# Reading a Minibinder Interface on a DUF4440 Domain

The target is a DUF4440 domain-containing protein from Gammaproteobacteria; the name marks a domain of unknown function. The binder is a 69-residue minibinder.

Target sequence: MSTENQIIELEKSLLTFDVRHSEAELRKRIAPNFKEIGASGAYFGLENILERLPTEQTWSAIVQDFEFTQHSEEICQLVFRVFIKGSDTDEGTYSLRSSLWQMFDGEWKVIFHQGTKVEPFKLAP

Starting design: QDSLLEGPKPSAAEAIEFQRRAIRRDGREGRAQAYRIVERALRNAEQLGFTDDDVRELERFREELERRQ

Backbone model:
């Protein structure tokens, strides 16, 4: 599996509920120094994630249009589009997302994620 | 749901279901994880928006985790 496919699959795995409800699986994928700037403007790290995700209700997302850049042997970047629709809303939210992944002792972990709300885009089938 | 890793509204029932799955998969370590998650959820119940019914459900699950197998 190419590094690009490996990183895309790791990013997608963070959107699976078995991972999001597991502290151990989150710690395998998220660096201790991780920061996210959410599309809402929230700013938080790993401890905030461990406090919130394991009890979240399920929701749906479409993830598409991945753009991969390898900046070094140990730093990769993804830019991609996400549509998220919660169980209590019909309209959903469209965003562009960026993630930085870093190699730690043979394991890729995300060190940064940022989302920005954007105008609706064409959803992948 | 503006943040990919911030998460949406909580659900006590879904949290318990996912932790039961983790326990089946990981045994003692899954149970220890479930206990930490439930304790953190109860400690932060107001901030997470859990109802009184949610809290009681989580408390019952914690009691289950504390009982000898």
């Amino acid at each position: 599996m190419s590094t690009e496919n490996q990183i895309i699959e790791l990013e997608k795995s963070l959107l699976t509920f078995d991972v999001r409800h597991s502290e151990a699986e989150l710690r395998k994928r998220i660096a201790p120094n991780f920061k996210e700037i959410g599309a809402s403007g929230a700013y938080f790290g790993l401890e905030n994630i461990l406090e919130r995700l394991p009890t979240e209700q399920t929701w749906s997302a479409i993830v598409q249009d991945f753009e991969f850049t390898q900046h070094s042997e140990e730093i990769c970047q993804l830019v991609f589009r996400v549509f998220i629709k919660g169980s209590d809303t019909d309209e959903g939210t469209y965003s562009l997302r960026s993630s930085l992944w870093q190699m730690f002792d043979g394991e890729w972990k995300v060190i940064f994620h940022q989302g920005t709300k954007v105008e609706p885009f064409k959803l992948a089938p | 749901q503006d943040s990919l890793l911030e998460g949406p509204k909580p659900s006590a029932a879904e949290a318990i279901e996912f932790q039961r799955r983790a326990i089946r998969r990981d045994g003692r370590e899954g149970r220890a994880q479930a206990y930490r998650i439930v304790e953190r959820a109860l400690r932060n119940a107001e901030q997470l928006g859990f109802t009184d019914d949610d809290v009681r459900e989580l408390e019952r699950f914690r009691e289950e985790l504390e009982r000898r197998q």

The starting design lies on the target with an N-terminal loop, two helices and the loop that follows them. In the first loop, Leu4 packs on the target's Leu15, Phe80 and His113, while the backbones of Lys9 and Ser11 pair with those of the target's Gln57 and Thr55. On helix 1, Phe18 rests on the target's Phe17, His21 and Thr58. On helix 2, Gln33 and Arg40 reach the target's Glu23. Beyond that helix, Phe50 touches the target's Thr55.

Every structure and every outcome here is computed by a prediction model; nothing has been measured in a laboratory. Each step alters the running best, which at first is this starting design.

## The N-terminal loop and helix 1

What happens if Pro8, in the N-terminal loop, becomes arginine (P8R)? The mutation is predicted to be strongly deleterious, and the running best stays as it is. Pro8 packs on the target's Glu56 and Trp59, whereas the model finds no dependable placement for the arginine version. An arginine could in principle attract Glu56, so charge alone does not explain the result.

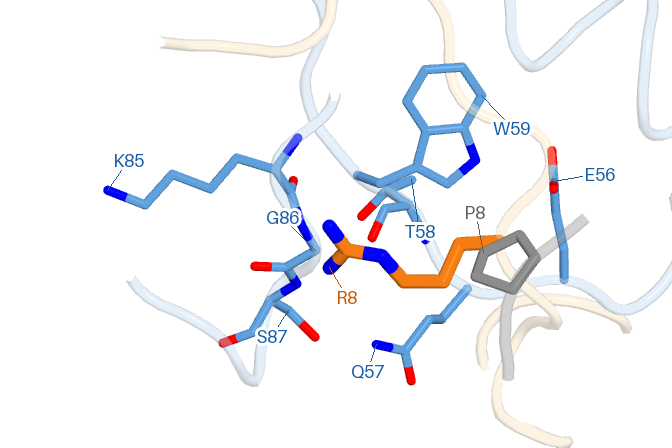
Close-up of P8R laid onto the earlier design's pose, old side chain gray, new one orange, and target residues blue, including Glu56, Gln57 and Trp59. Dashes in these pictures mark polar contacts in a single prediction; the text goes by what most predictions agree on, which may be fewer bonds.

Can the loop's Leu5 be exchanged for a larger phenylalanine (L5F)? By the model, this variant is far less likely to bind, so Leu5 stays. Leu5 packs on the target's Phe34 and Ile49, and its backbone hydrogen-bonds to Glu36. With phenylalanine, the predicted pose is no longer trustworthy. Perhaps the bulkier ring does not fit where leucine does.

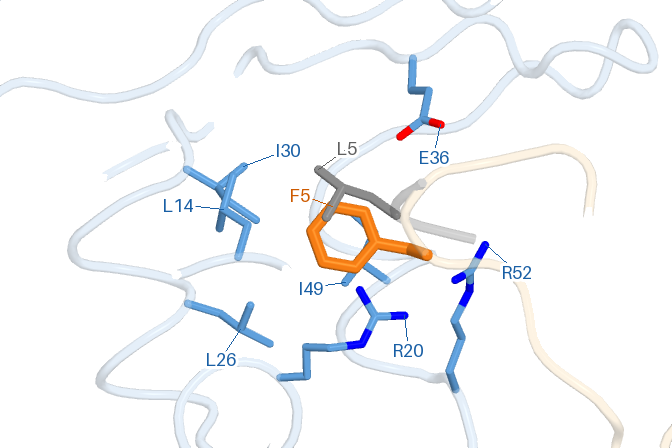
Close-up of L5F with the target's Leu14, Arg20, Leu26, Ile30, Glu36, Ile49 and Arg52.

What if two nonpolar contacts are trimmed together, Leu4 in the loop and Phe18 on helix 1 (L4V/F18L)? The pair is heavily disfavored by the calculation, and neither mutation is kept. Leu4 packs on the target's Leu15, Phe80 and His113; Phe18 covers Phe17, His21 and Thr58. The double variant gives no reliable pose to compare. Both new side chains are smaller, which may cost packing, but the step cannot say which one matters more.

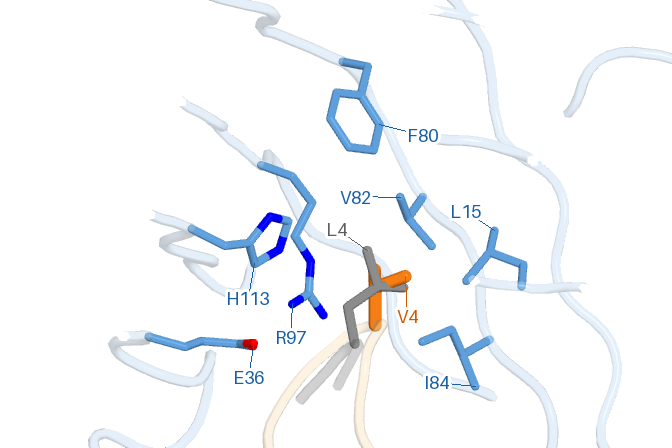
Close-up of L4V with the target's Leu15, Glu36, Phe80, Val82, Ile84, Arg97 and His113.

How does Phe18 on helix 1 fare as tyrosine (F18Y)? It is a better predicted binder, and F18Y joins the running best. The ring still packs on the target's Phe17, His21 and Thr58, and now touches Asp18 as well. Elsewhere, the backbone hydrogen bond from the binder's Glu6 to the target's Arg52 disappears. A likely reason for the gain is that tyrosine keeps the aromatic ring and adds a polar hydroxyl, at home among polar neighbors.

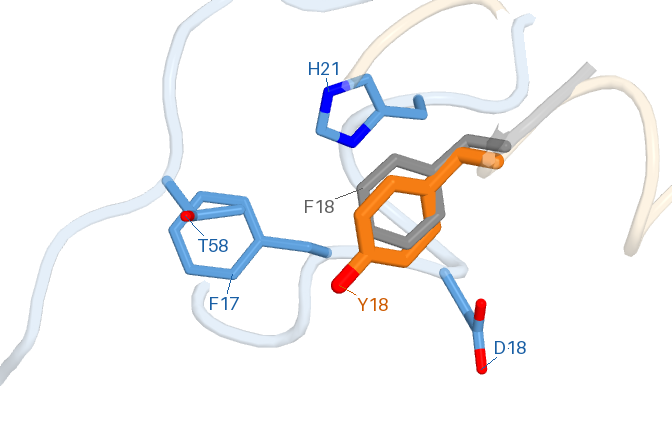
Close-up of F18Y with the target's Phe17, Asp18, His21 and Thr58.

## The outer loop, the N-terminal loop and helix 1

Would histidine serve in place of Phe50, in the loop after helix 2 (F50H)? The mutation is predicted to be strongly deleterious, and Phe50 remains. Phe50 packs on the target's Thr55; the histidine version has no placement the model can stand behind. Histidine does not supply phenylalanine's large nonpolar ring, which may be what is missed.

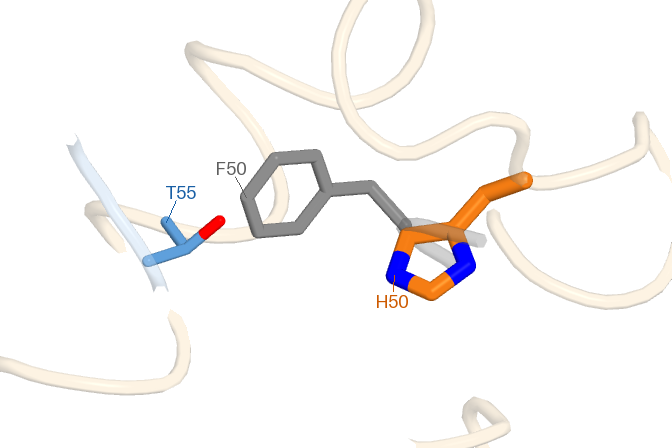
Close-up of F50H with the target's Thr55.

What does the N-terminal loop make of Lys9 as histidine (K9H)? It is a much poorer predicted binder, so the running best is unchanged. Lys9's recorded contact is a backbone-to-backbone hydrogen bond with the target's Gln57, and the histidine variant yields no firm pose. Because the lysine side chain itself has no listed contact, the interface does not explain so large a loss.

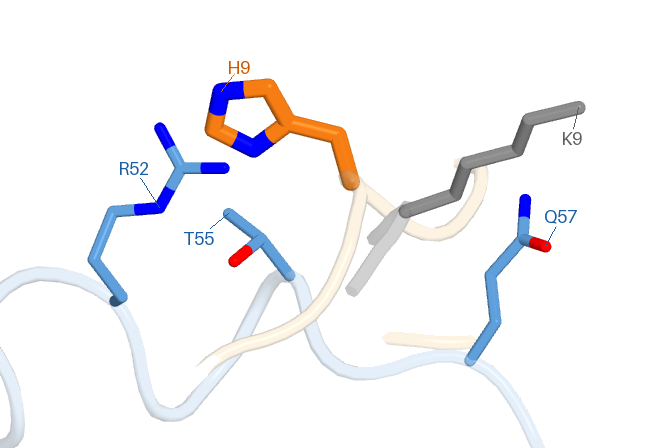
Close-up of K9H with the target's Arg52, Thr55 and Gln57.

Can Glu6, also in that loop, become phenylalanine (E6F)? The calculation strongly disfavors it, and Glu6 is retained. In the running best, Glu6 packs on the target's Phe44, and an aromatic partner might look natural there. Yet the model cannot place the variant with any confidence. One plausible cost is the lost negative charge, since the target's positively charged Arg52 is close by.

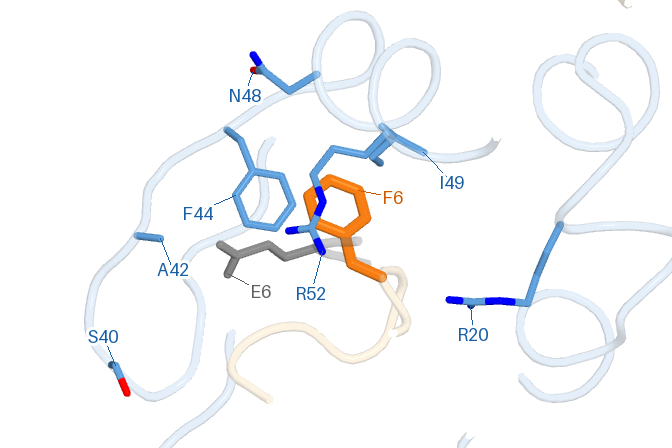
Close-up of E6F with the target's Arg20, Ser40, Ala42, Phe44, Asn48, Ile49 and Arg52.

If histidine is tried at position 50, what about the flexible, nonpolar methionine (F50M)? This too is far less likely to bind, by the model, and Phe50 stays in the running best. Its packing on the target's Thr55 again gives way to an uncertain pose. Methionine is nonpolar, so polarity cannot be the whole story; what both replacements lack is phenylalanine's large nonpolar ring.

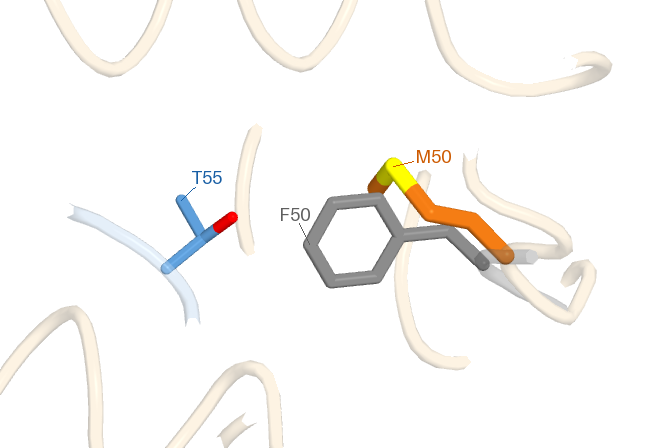
Close-up of F50M laid onto the earlier design's pose, with the target's Thr55.

Does Arg25 on helix 1 need its charge, or will isoleucine do (R25I)? The mutation is predicted to be strongly deleterious and is not carried forward. Arg25 only grazes the target's Asp18, and the isoleucine variant lacks a credible pose. Losing a positive charge near an aspartate could hurt, but so slight a contact hardly accounts for the size of the effect.

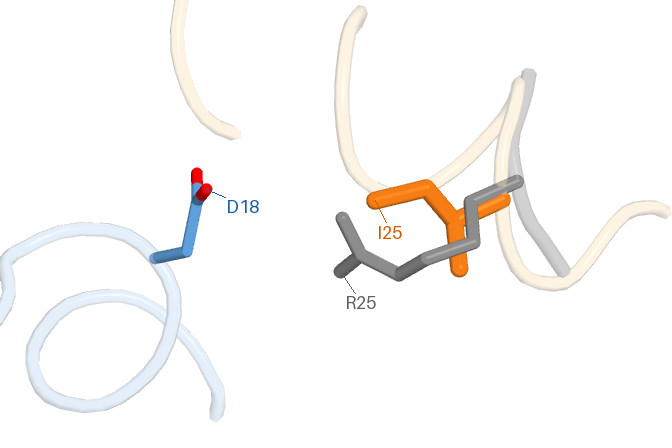
Close-up of R25I laid onto the earlier design's pose, with the target's Asp18.

## The helix faces and the start of the loop

What happens when Glu14, on helix 1, becomes valine (E14V)? The variant is far more likely to bind, by the model, and it becomes the running best. Glu14 packs on the target's Gln57 and Thr58 and hydrogen-bonds to Thr58, including its backbone. Val14 keeps only the packing on Gln57, and the binder's Tyr18 also loses its contact with Thr58. The contacts therefore do not explain the gain. Glutamate has no positively charged partner listed here, so shedding its charge may help.

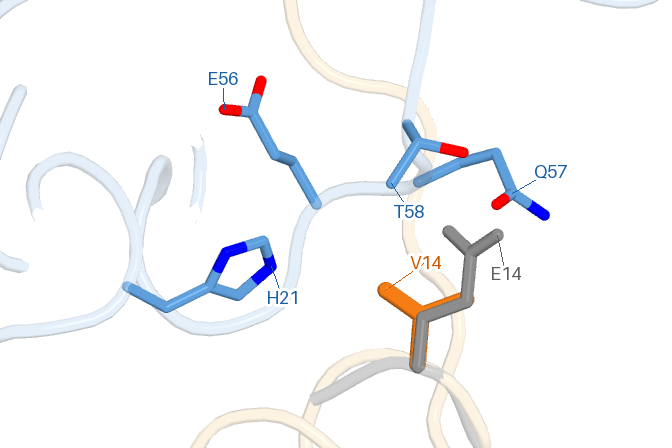
Close-up of E14V with the target's His21, Glu56, Gln57 and Thr58.

What if the N-terminal loop takes both a tyrosine at Leu4 and an asparagine at Ser11 (L4Y/S11N)? The pair is predicted to be beneficial, and both mutations enter the running best. Leu4 packs on the target's His113, with backbone hydrogen bonds to Arg20 and Glu36. Tyr4 gives up the one to Glu36, but it packs on Leu15, Phe80, Arg97 and His113 and hydrogen-bonds to Glu11. Asn11 keeps Ser11's backbone pairing with Thr55 and its packing on Gln57. Nearby, the binder's Asp2 gains a salt bridge with Arg97, though it also sits near the like-charged Glu36. The contacts point to tyrosine's larger, partly polar ring, but the two mutations are not separated.

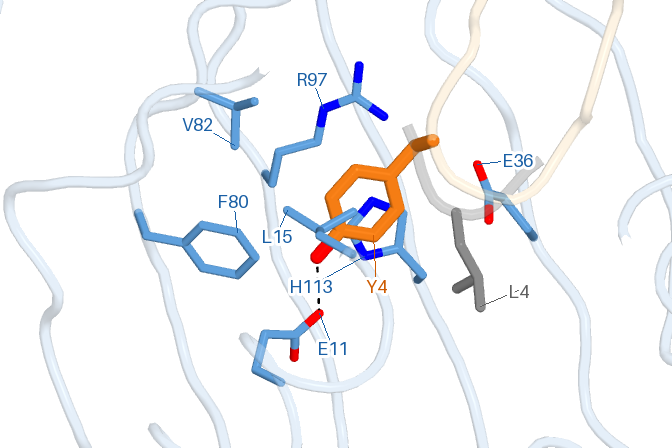
Close-up of L4Y with the target's Glu11, Leu15, Glu36, Phe80, Val82, Arg97 and His113.

Can helix 1 take leucine at Gln19 while helix 2 takes threonine at Ile37 (Q19L/I37T)? Together they make a much poorer predicted binder, and the running best stands. Gln19's side chain hydrogen-bonds to the backbone of the target's His21; Leu19 scarcely reaches that residue. Thr37 still packs on Pro54, as Ile37 does. Leucine's side chain cannot hydrogen-bond, a likely part of the loss, though threonine's share remains unknown.

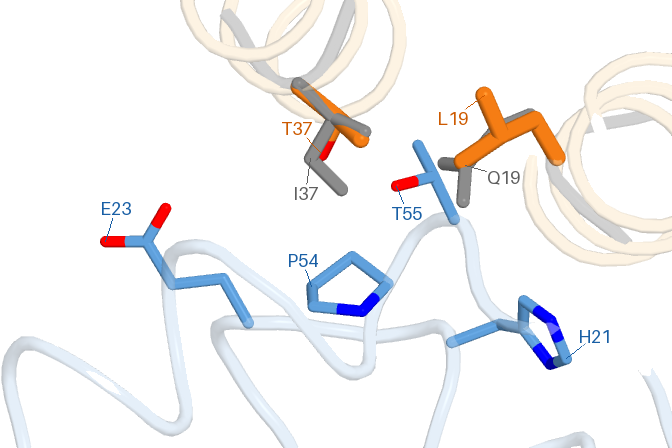
Close-up of Q19L and I37T with the target's His21, Glu23, Pro54 and Thr55.

Is histidine an acceptable stand-in for Gln33 on helix 2 (Q33H)? The calculation strongly disfavors it, so Gln33 stays. Gln33 hydrogen-bonds to the target's Ser22 and to the backbones of Glu23 and Ala24. His33 has only faint contact with Ser22 and Ala24. New packing by the binder's Asp2, Tyr4 and Leu5 does not make up for this in the prediction. The lost hydrogen bonds are the probable cause.

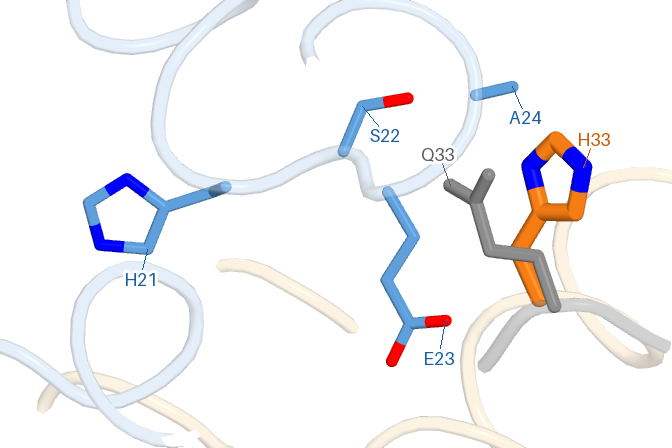
Close-up of Q33H with the target's His21, Ser22, Glu23 and Ala24.

## The N-terminal loop alongside the helices

What if Glu6 in the loop becomes glutamine while Asn44 on helix 2 becomes phenylalanine (E6Q/N44F)? The pair is predicted to be deleterious, and neither is adopted. Glu6 hydrogen-bonds to the target's Ser40, packs on its Phe44 and has a backbone hydrogen bond to Arg52; Gln6 keeps only the packing. The binder's Asn44 loses its hydrogen bond to Glu51, and the phenylalanine there finds no lasting contact. Fewer polar contacts may explain the drop, but not which mutation drives it.

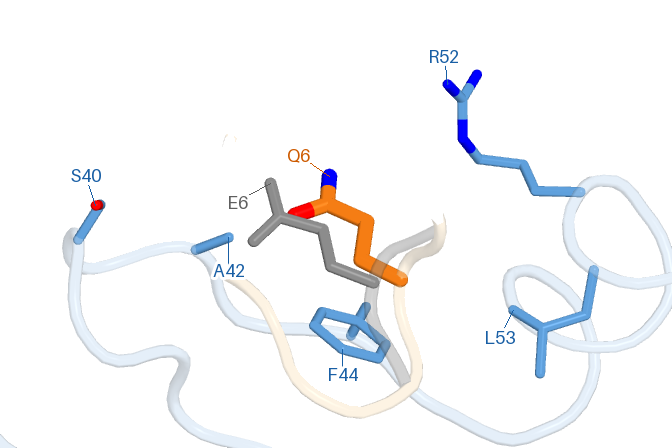
Close-up of E6Q with the target's Ser40, Ala42, Phe44, Arg52 and Leu53.

Does the loop's small Ser3 do better as a large tryptophan (S3W)? The mutation is predicted to be neutral, so the running best keeps its serine. Trp3 preserves the backbone hydrogen bond to the target's Arg20 and the packing on Trp59 and Ile84, adding only a touch on Gly86. The extra bulk seems to be tolerated here without being rewarded.

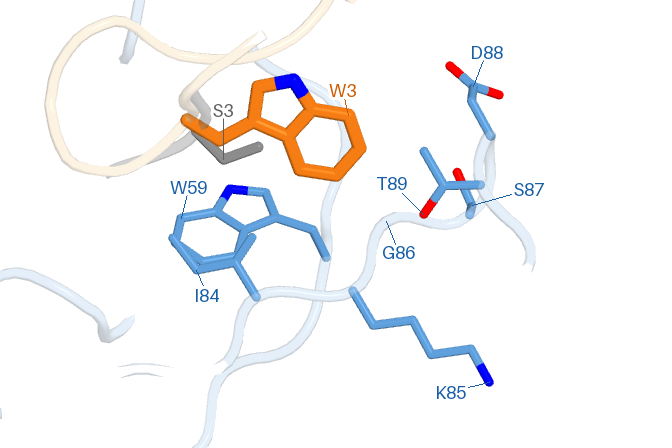
Close-up of S3W with the target's Trp59, Ile84, Lys85, Gly86, Ser87, Asp88 and Thr89.

How do phenylalanine at Lys9 in the loop and glutamine at Leu48 on helix 2 behave together (K9F/L48Q)? They make a poorer predicted binder, and the running best is kept. Phe9 retains the backbone pairing with the target's Gln57, but its ring gains no listed contact. Leu48 packs on Arg52, while Gln48 is only marginally in touch with Glu51 and Arg52. That weakened packing may contribute, though the two effects cannot be separated.

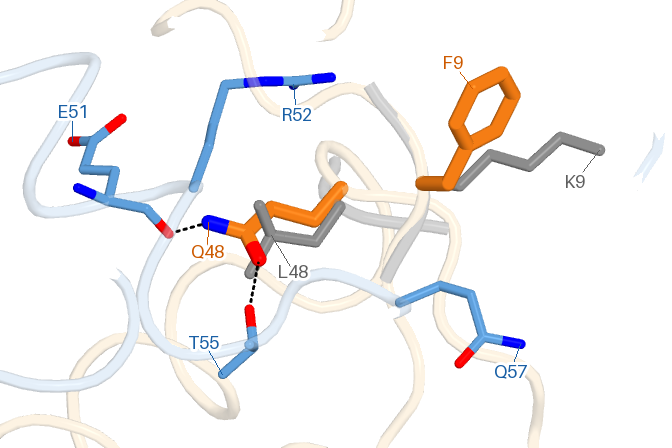
Close-up of K9F and L48Q with the target's Glu51, Arg52, Thr55 and Gln57.

Will leucine at Glu6 and alanine at Lys9, both in the loop, suit the target (E6L/K9A)? By the model, the pair is far less likely to bind, and it is set aside. Leu6 packs on the target's Phe44, Asn48 and Arg52 but loses the hydrogen bonds to Ser40 and Arg52. Ala9 keeps the backbone pairing with Gln57. Meanwhile the binder's Asp2 shifts, losing its salt bridge with Arg97. Replacing a charged side chain with a nonpolar one at position 6 is a plausible cost, but alanine's part is unresolved.

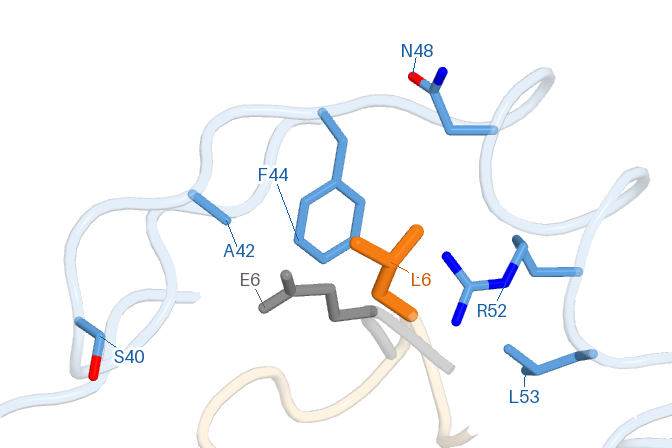
Close-up of E6L with the target's Ser40, Ala42, Phe44, Asn48, Arg52 and Leu53.

What about histidine at Glu6 with tyrosine at Gln33 on helix 2 (E6H/Q33Y)? This combination is predicted to be strongly deleterious, leaving the running best in place. His6 still packs on the target's Phe44 and gains a hydrogen bond to Arg52, but loses the one to Ser40. Tyr33 keeps its hydrogen bond to the backbone of Glu23 and loses those to Ser22 and Ala24. The lost polar contacts may matter at either position, and the step does not apportion the blame.

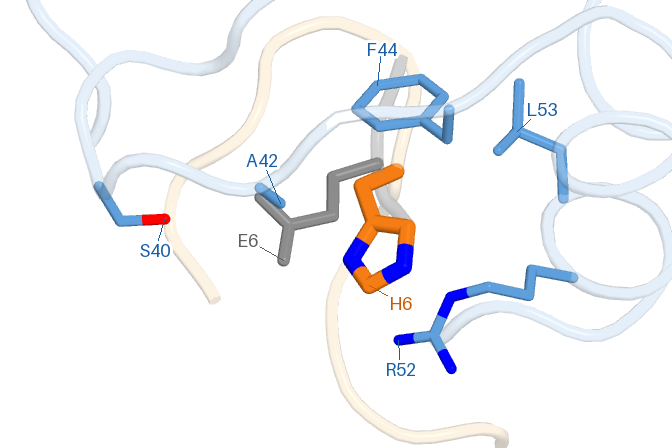
Close-up of E6H with the target's Ser40, Ala42, Phe44, Arg52 and Leu53.

Can Gln19 on helix 1 be reduced to glycine (Q19G)? It is a much poorer predicted binder, and Gln19 stays. Glycine has no side chain with which to hydrogen-bond to the backbone of the target's His21. The binder's Arg21 also loses its salt bridge with Asp18, and Gln33 its hydrogen bond to Ser22. As with leucine at this position, the missing hydrogen bond is a reasonable suspect.

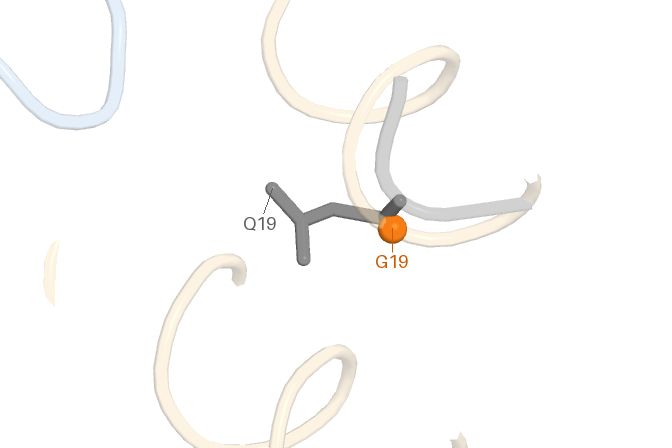
Close-up of Q19G, the old binder laid onto the new pose, with no target residue close enough to be drawn.

## The assembled interface

The overall best is the starting design with L4Y/S11N/E14V/F18Y. It is predicted to be a far better binder than the start, with a confidently modelled interface.

Final design: QDSYLEGPKPNAAVAIEYQRRAIRRDGREGRAQAYRIVERALRNAEQLGFTDDDVRELERFREELERRQ

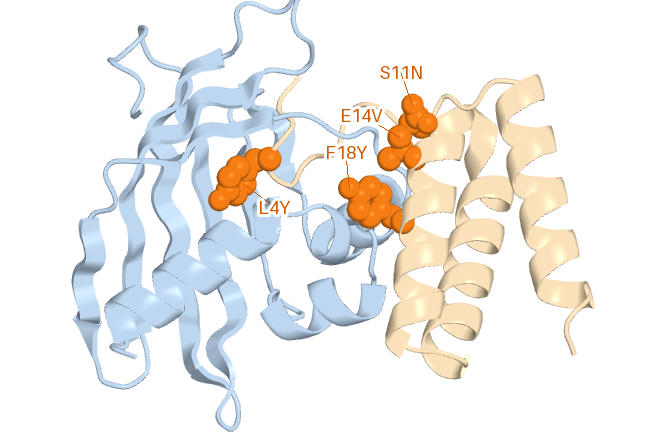
The whole final complex, target pale blue and binder pale orange, with the side chains that differ from the start as orange spheres.

## What this target wants from a binder

The predictions favor a loop that meets the target with mixed chemistry. At position 4 they favor tyrosine, which reaches the target's Leu15, Phe80, Arg97, His113 and Glu11, although it arrived together with S11N. Leucine at 5 and proline at 8 are each preferred to the one larger replacement tried. Glutamate is favored at 6: phenylalanine fails there alone, while glutamine, leucine and histidine fail only in company. Lysine at 9 also outperforms its alternatives, for reasons the contacts leave open. Position 3 accepts serine or tryptophan about equally.

On helix 1, the predictions favor tyrosine at 18, an aromatic ring with a polar edge, and valine rather than glutamate at 14, though that large gain is poorly explained. Glutamine at 19, hydrogen-bonding to the backbone of the target's His21, and arginine at 25 are best left alone. On helix 2, glutamine at 33 is favored for its hydrogen bonds around the target's Ser22 to Ala24. Beyond it, phenylalanine at 50 is preferred to histidine or methionine.

What to avoid, on these predictions, is giving up those side-chain hydrogen bonds at 19 and 33, or assuming that more nonpolar surface always helps. The separate effects of mutations at 11, 37, 44 and 48 remain unsettled, because each was tried only alongside another.